The target is a nucleotidyltransferase family protein from Devosia sp.

Target sequence: MRLRFGRPAIIRTIDTPWVPRRALGEVPEAALEALTLAIEALEEAGARPWVTYGTLLGMVPEGRLLPHDDDIDLAVSSGADAAGIATAMTARGFVANSEERDARGVTKQKFERGAILVELFFVRQAGRWWTDLSRAGDYSVLYSTHPPVEIVRRRHGGLELPVPAATEAYLAHCYGPDWRRPVTVWSWFLSPPNVELWLHWRDVYWFYRQRRRFLKRLAKA

Starting binder sequence: DDDDDDDNIFDDKELKKLAKYQDKFTEKQFNIFLALMIMFKAGQISKEFVKKEVKKIIEEIKKR

Co-folded model of the target and the binder:
């Protein structure tokens, strides 16, 4: 993770209180069904999805960096029809969980089908890089980079799935050169090499106010 | 001053320990702490995640 200071575009979340993480468990058939239905919904909506992050890592036999859960990670171009996606997902038994957006449009959508969470990353071109954006602070933003993706179909477990053609290079970009080796400690936004955290001055100002309040409390004691 | 709104991650014992070590933070360690506090306030990480990462910073300082 790289830390930056600046004025990132403000990301707002729609319909999201903090969502409790569900208990970890393996539900292979439900996860595979959800993956299939989500890809079908995205393609019906005219999006060009690809499998990313933890879901892609789990498809590769050497992808031992992290244990897998049943959560599904999919990416689309930021020009994708977010409303059409929500309609097609709902038609397949998904329930909308949350949506993040900035002044340019949707940055992220989350859907649920039973116990399975689908996270949809809207990837934007930024020069030679592609980035997905996540809300980090009230004003601060996480930028996660992707190499350019050529989407191909590959068999995995009897399914034909859309994946980056250069899958191993893609995983090495997201997780680092040692993505095949299991680790005991992985901090989700601190450990990834493809993450830049941009701190907005308003969030920094709030932090220094809290530090002042702390010093006042100690002086009173 | 008691009416000031704050999100108390740390109890008084933990605050005193943090105050003892915060002057020994490198610029990188301080910026990590800053980021953790901002992300916690926004509901992006748990209190337990913040404490775990701060403990790692303190352990790095103790090894000096």
């Amino acid at each position: 993770m790289r830390l930056r200071f600046g004025r990132p575009a403000i990301i707002r979340t729609i319909d999201t209180p903090w969502v409790p993480r569900r208990a970890l468990g393996e539900v292979p058939e439900a996860a595979l069904e959800a993956l299939t239905l989500a890809i079908e919904a995205l393609e019906e909506a005219g999006a060009r999805p690809w499998v990313t992050y933890g879901t892609l890592l789990g498809m590769v036999p050497e992808g031992r960096l992290l244990p897998h859960d049943d959560d599904i990670d999919l990416a689309v171009s930021s020009g994708a029809d977010a409303a059409g996606i929500a309609t097609a997902m709902t038609a397949r038994g998904f329930v909308a969980n949350s949506e993040e957006r900035d002044a340019r449009g949707v940055t992220k959508q989350k859907f649920e089908r039973g116990a399975i969470l689908v996270e949809l990353f809207f990837v934007r071109q930024a020069g030679r890089w592609w980035t997905d954006l996540s809300r980090a602070g009230d004003y601060s933003v996480l930028y996660s980079t992707h190499p350019p993706v050529e989407i191909v179909r590959r068999r995995h477990g009897g399914l034909e799935l859309p994946v980056p053609a250069a899958t191993e290079a893609y995983l090495a970009h997201c997780y680092g050169p040692d993505w095949r080796r299991p680790v005991t400690v992985w901090s989700w936004f601190l450990s990834p090499p493809n993450v830049e955290l941009w701190l907005h001055w308003r969030d920094v100002y709030w932090f220094y106010r809290q530090r002042r309040r702390f010093l006042k409390r100690l002086a009173k004691a | 001053d008691d009416d000031d709104d704050d999100d108390n991650i740390f109890d008084d014992k933990e605050l005193k320990k943090l105050a003892k070590y915060q002057d020994k933070f490198t610029e990188k360690q301080f910026n990590i702490f800053l980021a953790l506090m901002i992300m916690f306030k926004a509901g992006q990480i748990s209190k337990e995640f913040v404490k775990k990462e701060v403990k790692k910073i303190i352990e790095e300082i103790k090894k000096r």

Every structure and effect described here is a prediction, and none rests on measured binding.

If the binder undergoes the substitution of glutamine 44 to arginine, its complex with the target is predicted to form about as readily. Both side chains lie against target Arg135 and Ala136 from a binder loop. Arginine adds a hydrogen bond to the Arg135 backbone but brings its positive charge near target Lys110, and the two effects may cancel. The starting design remains the reference, the best so far.

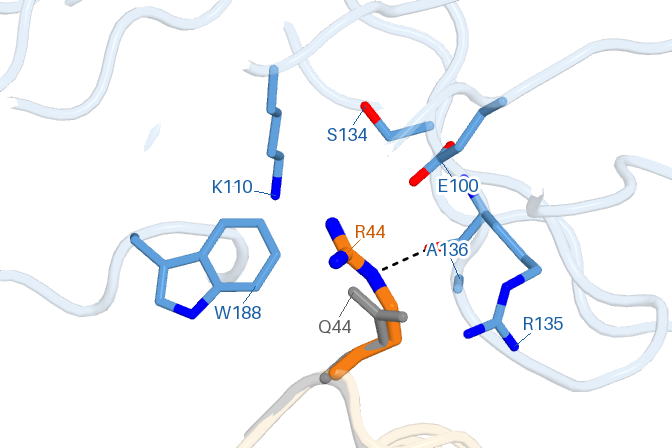
Glutamine 44 to arginine near target Lys110, Arg135 and Ala136, with the old side chain gray, the new one orange and target residues blue. These views use one predicted model apiece and draw its polar contacts as dashes; the description keeps to bonds found in a majority of the models.

In this model, methionine 39 to tyrosine appears to leave the binder better at binding the target. From the second helix, either residue meets target Ala136, Trp188 and Phe189, a largely aromatic patch that a broad ring probably fills better. Elsewhere, binder Phe10 gains contacts with target Phe214 and Arg217, while binder Leu34 and Ile38 lose some nonpolar contacts, so the benefit may not be wholly local. This design becomes the reference.

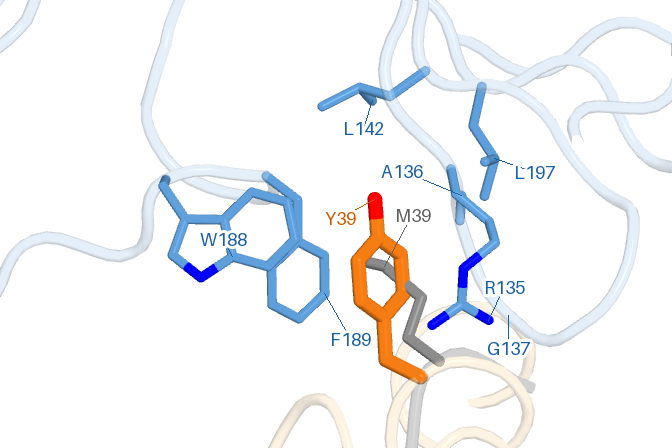
Methionine 39 to tyrosine beside target Ala136, Trp188 and Phe189.

Introduced into the binder, aspartate 5 to methionine gives a predicted affinity that is essentially conserved. In the reference, this aspartate in the N-terminal loop has no lasting partner. Methionine reaches target Trp206, as binder Ile38 now does, but the added contact brings no clear benefit and the substitution is not kept.

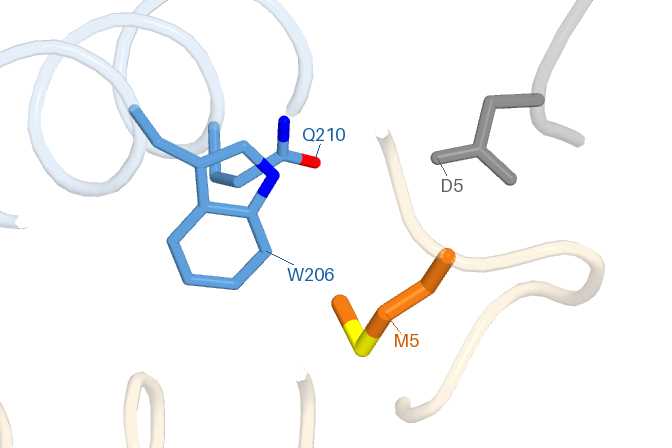
Aspartate 5 to methionine near target Trp206 and Gln210, with the old binder superimposed on the new pose.

If leucine 36 to lysine is introduced, the computed verdict for binding is severe impairment. Leu36, in the second helix, rests on target Phe189, whereas the lysine design cannot be placed reliably on the target. The likely cost is that of putting a charge into a hydrophobic contact. Leucine stays.

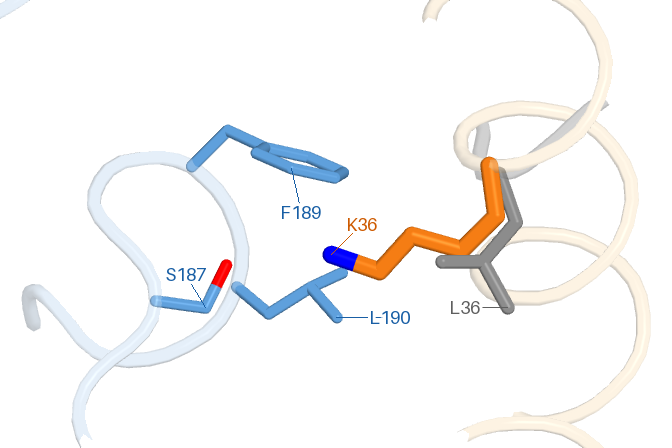
Leucine 36 to lysine, modelled on the reference pose near target Phe189 and Leu190.

The glutamate 53 to glutamine design is expected to bind about as strongly as the reference. Glu53, in the third helix, touches target Leu190, and glutamine only grazes Val185 and Leu190. The negative charge seems dispensable, but removing it offers no advantage, and the reference stands.

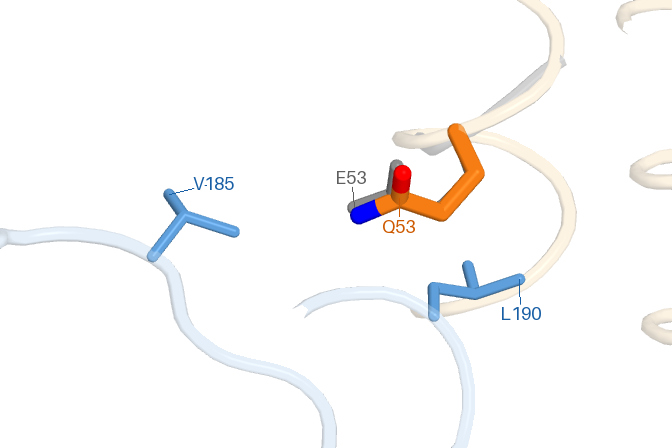
Glutamate 53 to glutamine near target Val185 and Leu190.

With the substitution of glutamine 44 to leucine, the complex is predicted to form far less readily. In the current reference, Gln44 hydrogen-bonds to the target backbone at Arg135 and Gly137. The leucine side chain cannot make such bonds, which may be why this design finds no dependable binding position. It is discarded.

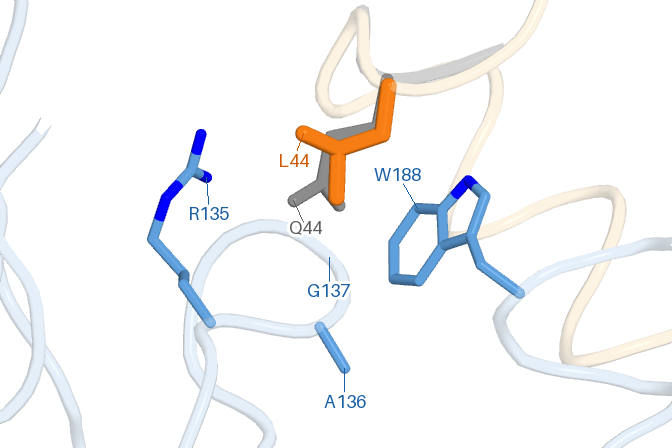
Leucine in place of glutamine 44, shown on the reference pose with target Arg135, Ala136 and Gly137.

Alanine 42 to glutamine appears, in the model, to leave the binder much worse at binding. Ala42, at the end of the second helix, sits against target Gly137, and with glutamine the arrangement of the complex becomes uncertain. A methyl group facing a glycine suggests an approach too close for a longer side chain. Alanine is retained.

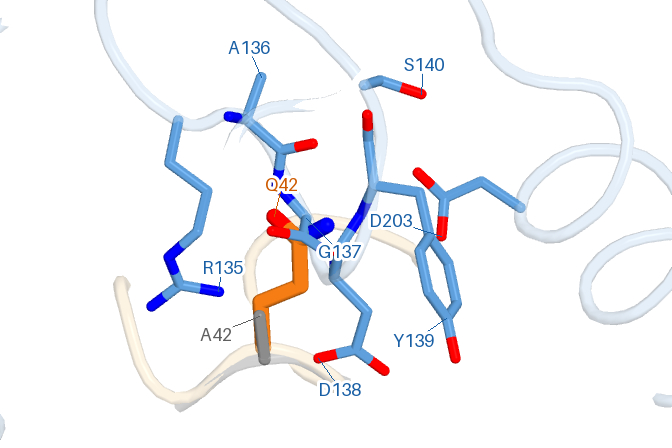
Alanine 42 to glutamine, placed on the reference pose beside target Gly137 and Asp138.

Aspartate 5 to lysine gives a computed affinity that is little changed. Neither residue holds a persistent contact with the target. Since acidic, nonpolar and basic side chains fare alike, this position probably contributes little to recognition, and the reference is unchanged.

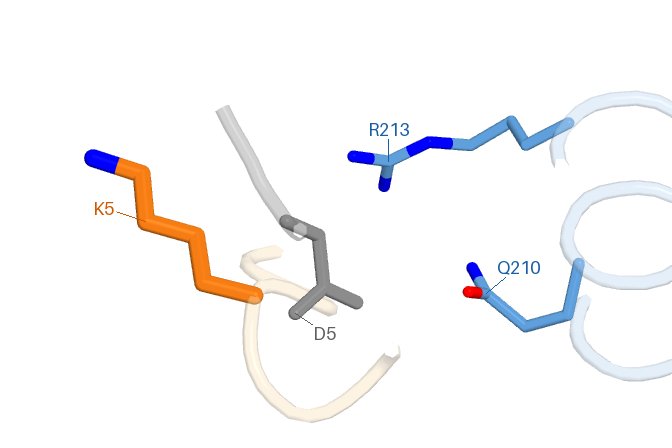
Aspartate 5 to lysine near target Gln210 and Arg213.

If glutamate 53 to methionine is introduced, the predicted verdict is no appreciable change. Contact shifts from target Leu190 to Val185, trading one aliphatic neighbour for another. Together with the glutamine design, this suggests a tolerant position at the rim of the interface. Glutamate stays.

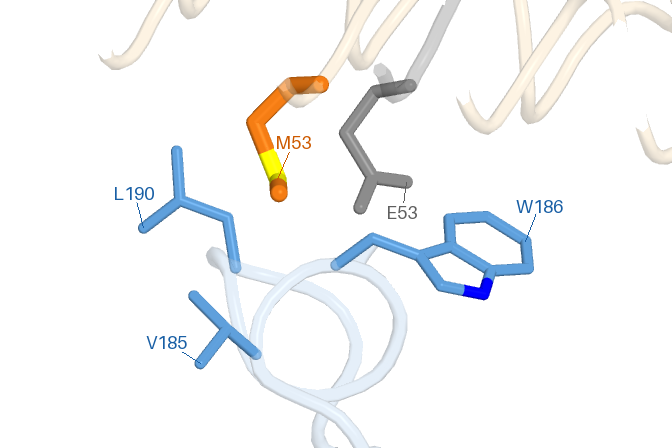
Glutamate 53 to methionine beside target Val185 and Leu190.

The leucine 15 to tyrosine design is predicted to bind far less strongly than the reference. Leu15, in the first helix, nestles against Phe214, Arg217 and Leu218 of a target helix. The tyrosine design yields no trustworthy complex, perhaps because a long, rigid ring with a polar tip does not fit where the branched leucine does. It is set aside.

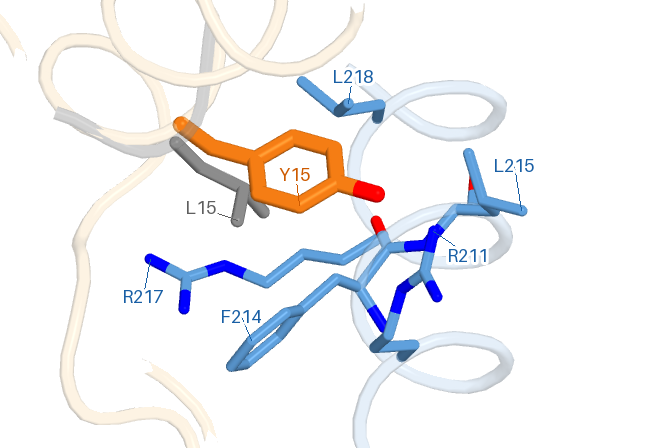
Leucine 15 to tyrosine, drawn on the reference pose with target Phe214, Arg217 and Leu218.

If the binder undergoes the substitution of alanine 42 to lysine, its complex is expected to form much less readily. The snug contact with target Gly137 gives way to an unresolved binding mode, even though target Asp138 offers an opposite charge nearby. Glutamine and lysine differ in charge but are both long, which points to size as the obstacle. Alanine again stays.

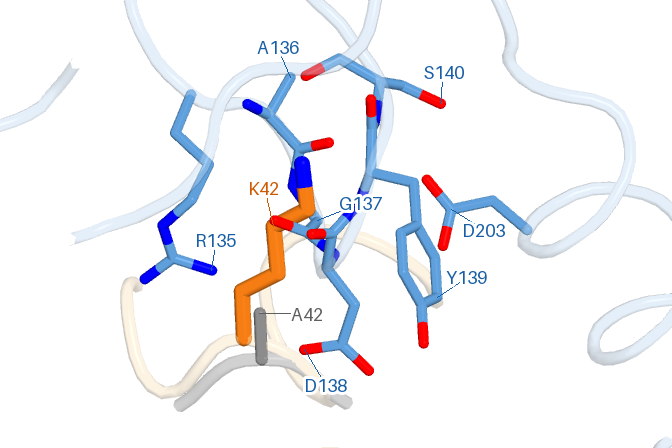
Lysine in place of alanine 42, shown on the reference pose near target Gly137, Asp138 and Asp203.

In this model, phenylalanine 49 to tyrosine appears to leave the binder no better or worse at binding. The ring, in the third helix, keeps its contact with target Phe189 and adds a hydrogen bond to Ser187. That bond may merely repay the cost of taking the hydroxyl out of water. The substitution is not carried forward.

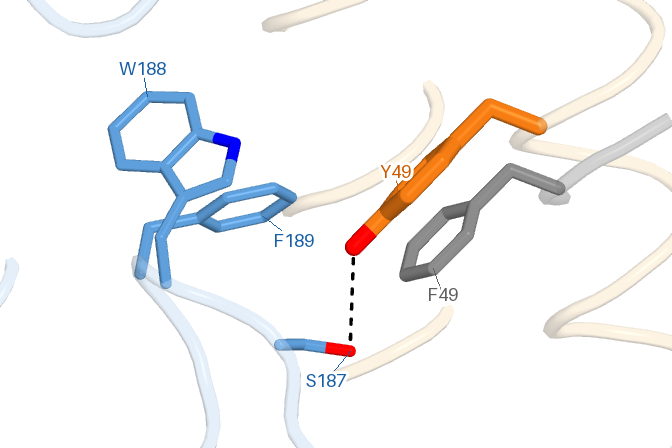
Phenylalanine 49 to tyrosine beside target Ser187, Trp188 and Phe189.

Introduced into the binder, glutamine 44 to phenylalanine gives a predicted affinity that is badly compromised, with no well-defined complex. Like leucine, phenylalanine cannot replace the side-chain hydrogen bonds to the target backbone at Arg135 and Gly137. Arginine, tolerated in the starting design, can donate such bonds, so polarity seems to matter more than size. Glutamine is kept.

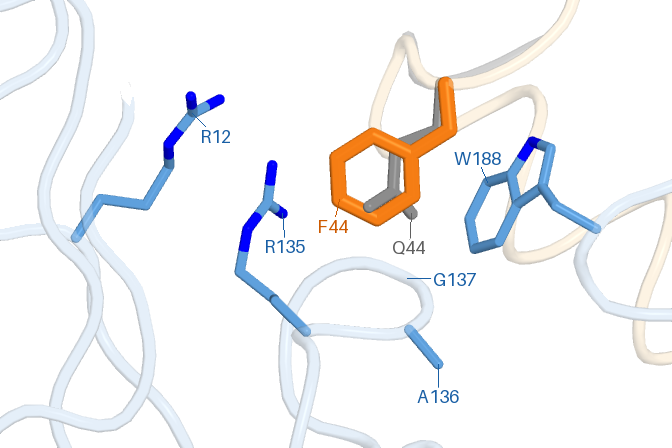
Glutamine 44 to phenylalanine, modelled on the reference pose with target Arg135, Gly137 and Trp188.

If lysine 16 to tyrosine is introduced, the computed verdict for binding is improvement. Lys16, in the first helix, touches target Leu218, whereas tyrosine lies against Phe214 and Arg217. A neutral ring plausibly suits these aromatic and cationic partners better than another positive charge.

The surroundings also rearrange. Binder Leu15 gives up those same partners, and binder Asp12 loses its salt bridge to Arg217. Meanwhile, binder Asp6 gains a salt bridge to target Arg209 and a backbone hydrogen bond to Arg213, and binder Asn8 bonds to the target backbone at Gln210. This design, carrying both Tyr16 and Tyr39, becomes the reference.

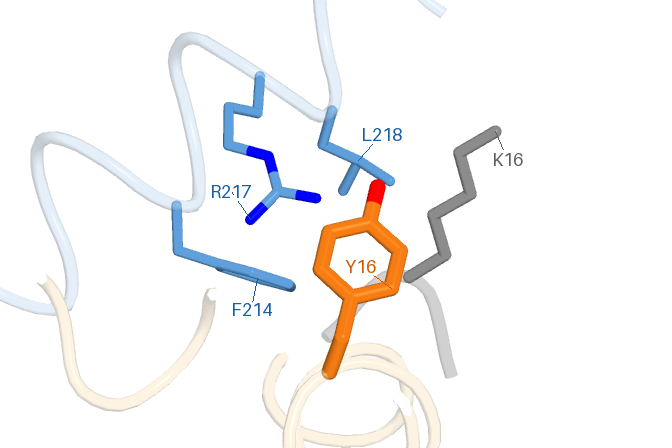
Lysine 16 to tyrosine near target Phe214, Arg217 and Leu218, with the old binder superimposed on the new pose.

The phenylalanine 30 to tryptophan design is expected to bind far less strongly than the reference. Phe30, in the second helix, fits against target Phe207, Tyr208 and Arg211, but tryptophan loses Tyr208. Binder Asp6 and Asn8 also lose contacts with target Arg213, although binder Asp3 gains a salt bridge to it. The larger ring may sit poorly, but these shifts do not fully explain so large a drop. Phenylalanine stays.

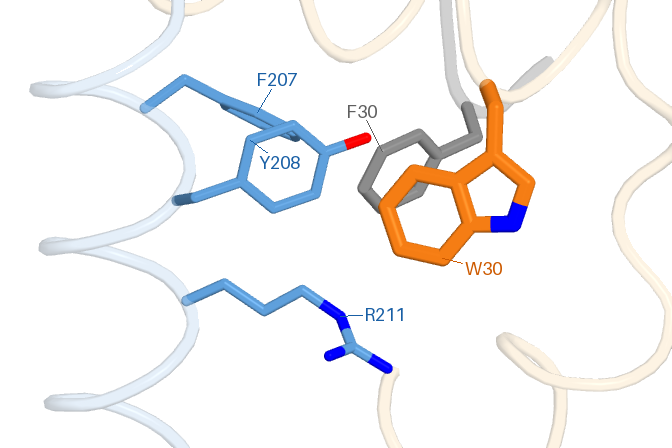
Phenylalanine 30 to tryptophan beside target Phe207, Tyr208 and Arg211.

With the substitution of tyrosine 39 to lysine, the complex is predicted to form far less readily. In the reference, Tyr39 is surrounded by target Ala136, Trp188, Phe189 and Leu197, while the lysine design has no credible placement. The order of tyrosine, then methionine, then lysine suggests a site that rewards uncharged bulk and resists a buried charge. Tyrosine is retained.

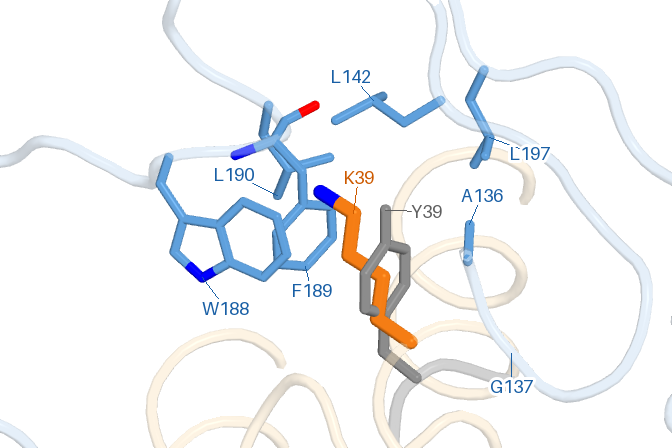
Tyrosine 39 to lysine, placed on the reference pose among target Ala136, Trp188, Phe189 and Leu197.

Phenylalanine 10 to tyrosine appears to leave modelled binding about where it was. Either ring, in the N-terminal loop, lies against target Gln210 and Phe214, and the backbone hydrogen bond to Arg217 persists. Binder Asp7 gains a backbone hydrogen bond to Gln210 as binder Asn8 lets go of it. The hydroxyl finds no evident role, and the reference stands.

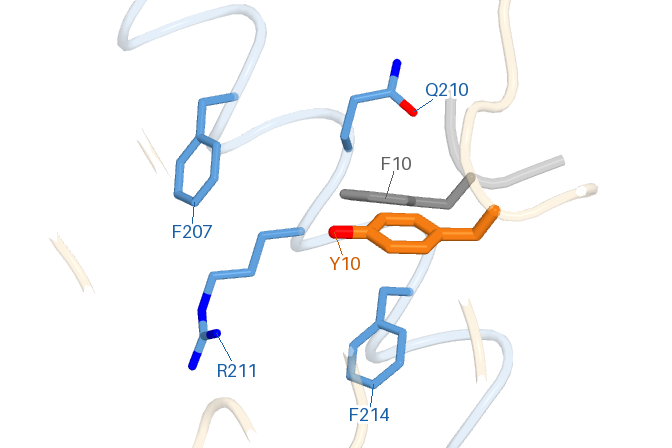
Phenylalanine 10 to tyrosine beside target Gln210 and Phe214.

The best design overall combines methionine 39 to tyrosine with lysine 16 to tyrosine. Its interface is modelled with confidence, and it is predicted to bind far better than the starting binder.

Final binder sequence: DDDDDDDNIFDDKELYKLAKYQDKFTEKQFNIFLALMIYFKAGQISKEFVKKEVKKIIEEIKKR

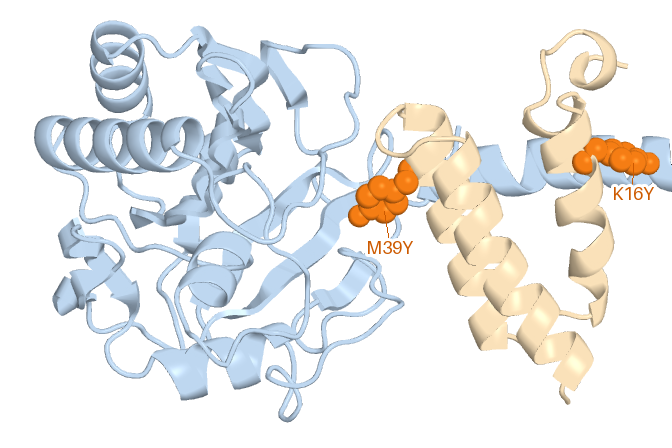
The final complex, with the target pale blue, the binder pale orange and the substituted side chains, Tyr16 and Tyr39, as orange spheres.

For this target, the predictions favor a binder that covers two aromatic surfaces with closely fitted side chains. Around target Trp188 and Phe189, they favor tyrosine at binder position 39 and leucine at 36, with phenylalanine or tyrosine at 49. Along the target helix bearing Phe207 and Phe214, they favor phenylalanine at binder position 30, tyrosine at 16, leucine at 15 and an aromatic ring at 10. Facing the target stretch from Arg135 to Gly137, position 42 appears to need a small residue and 44 a hydrogen-bond donor.

The binder's acidic N-terminal loop complements the target's arginines in the model, although position 5, like 53, tolerates varied chemistry. The changes to avoid, on these predictions, are lysine at 36 or 39, long side chains at 42, hydrophobic ones at 44, and added bulk at 15 or 30.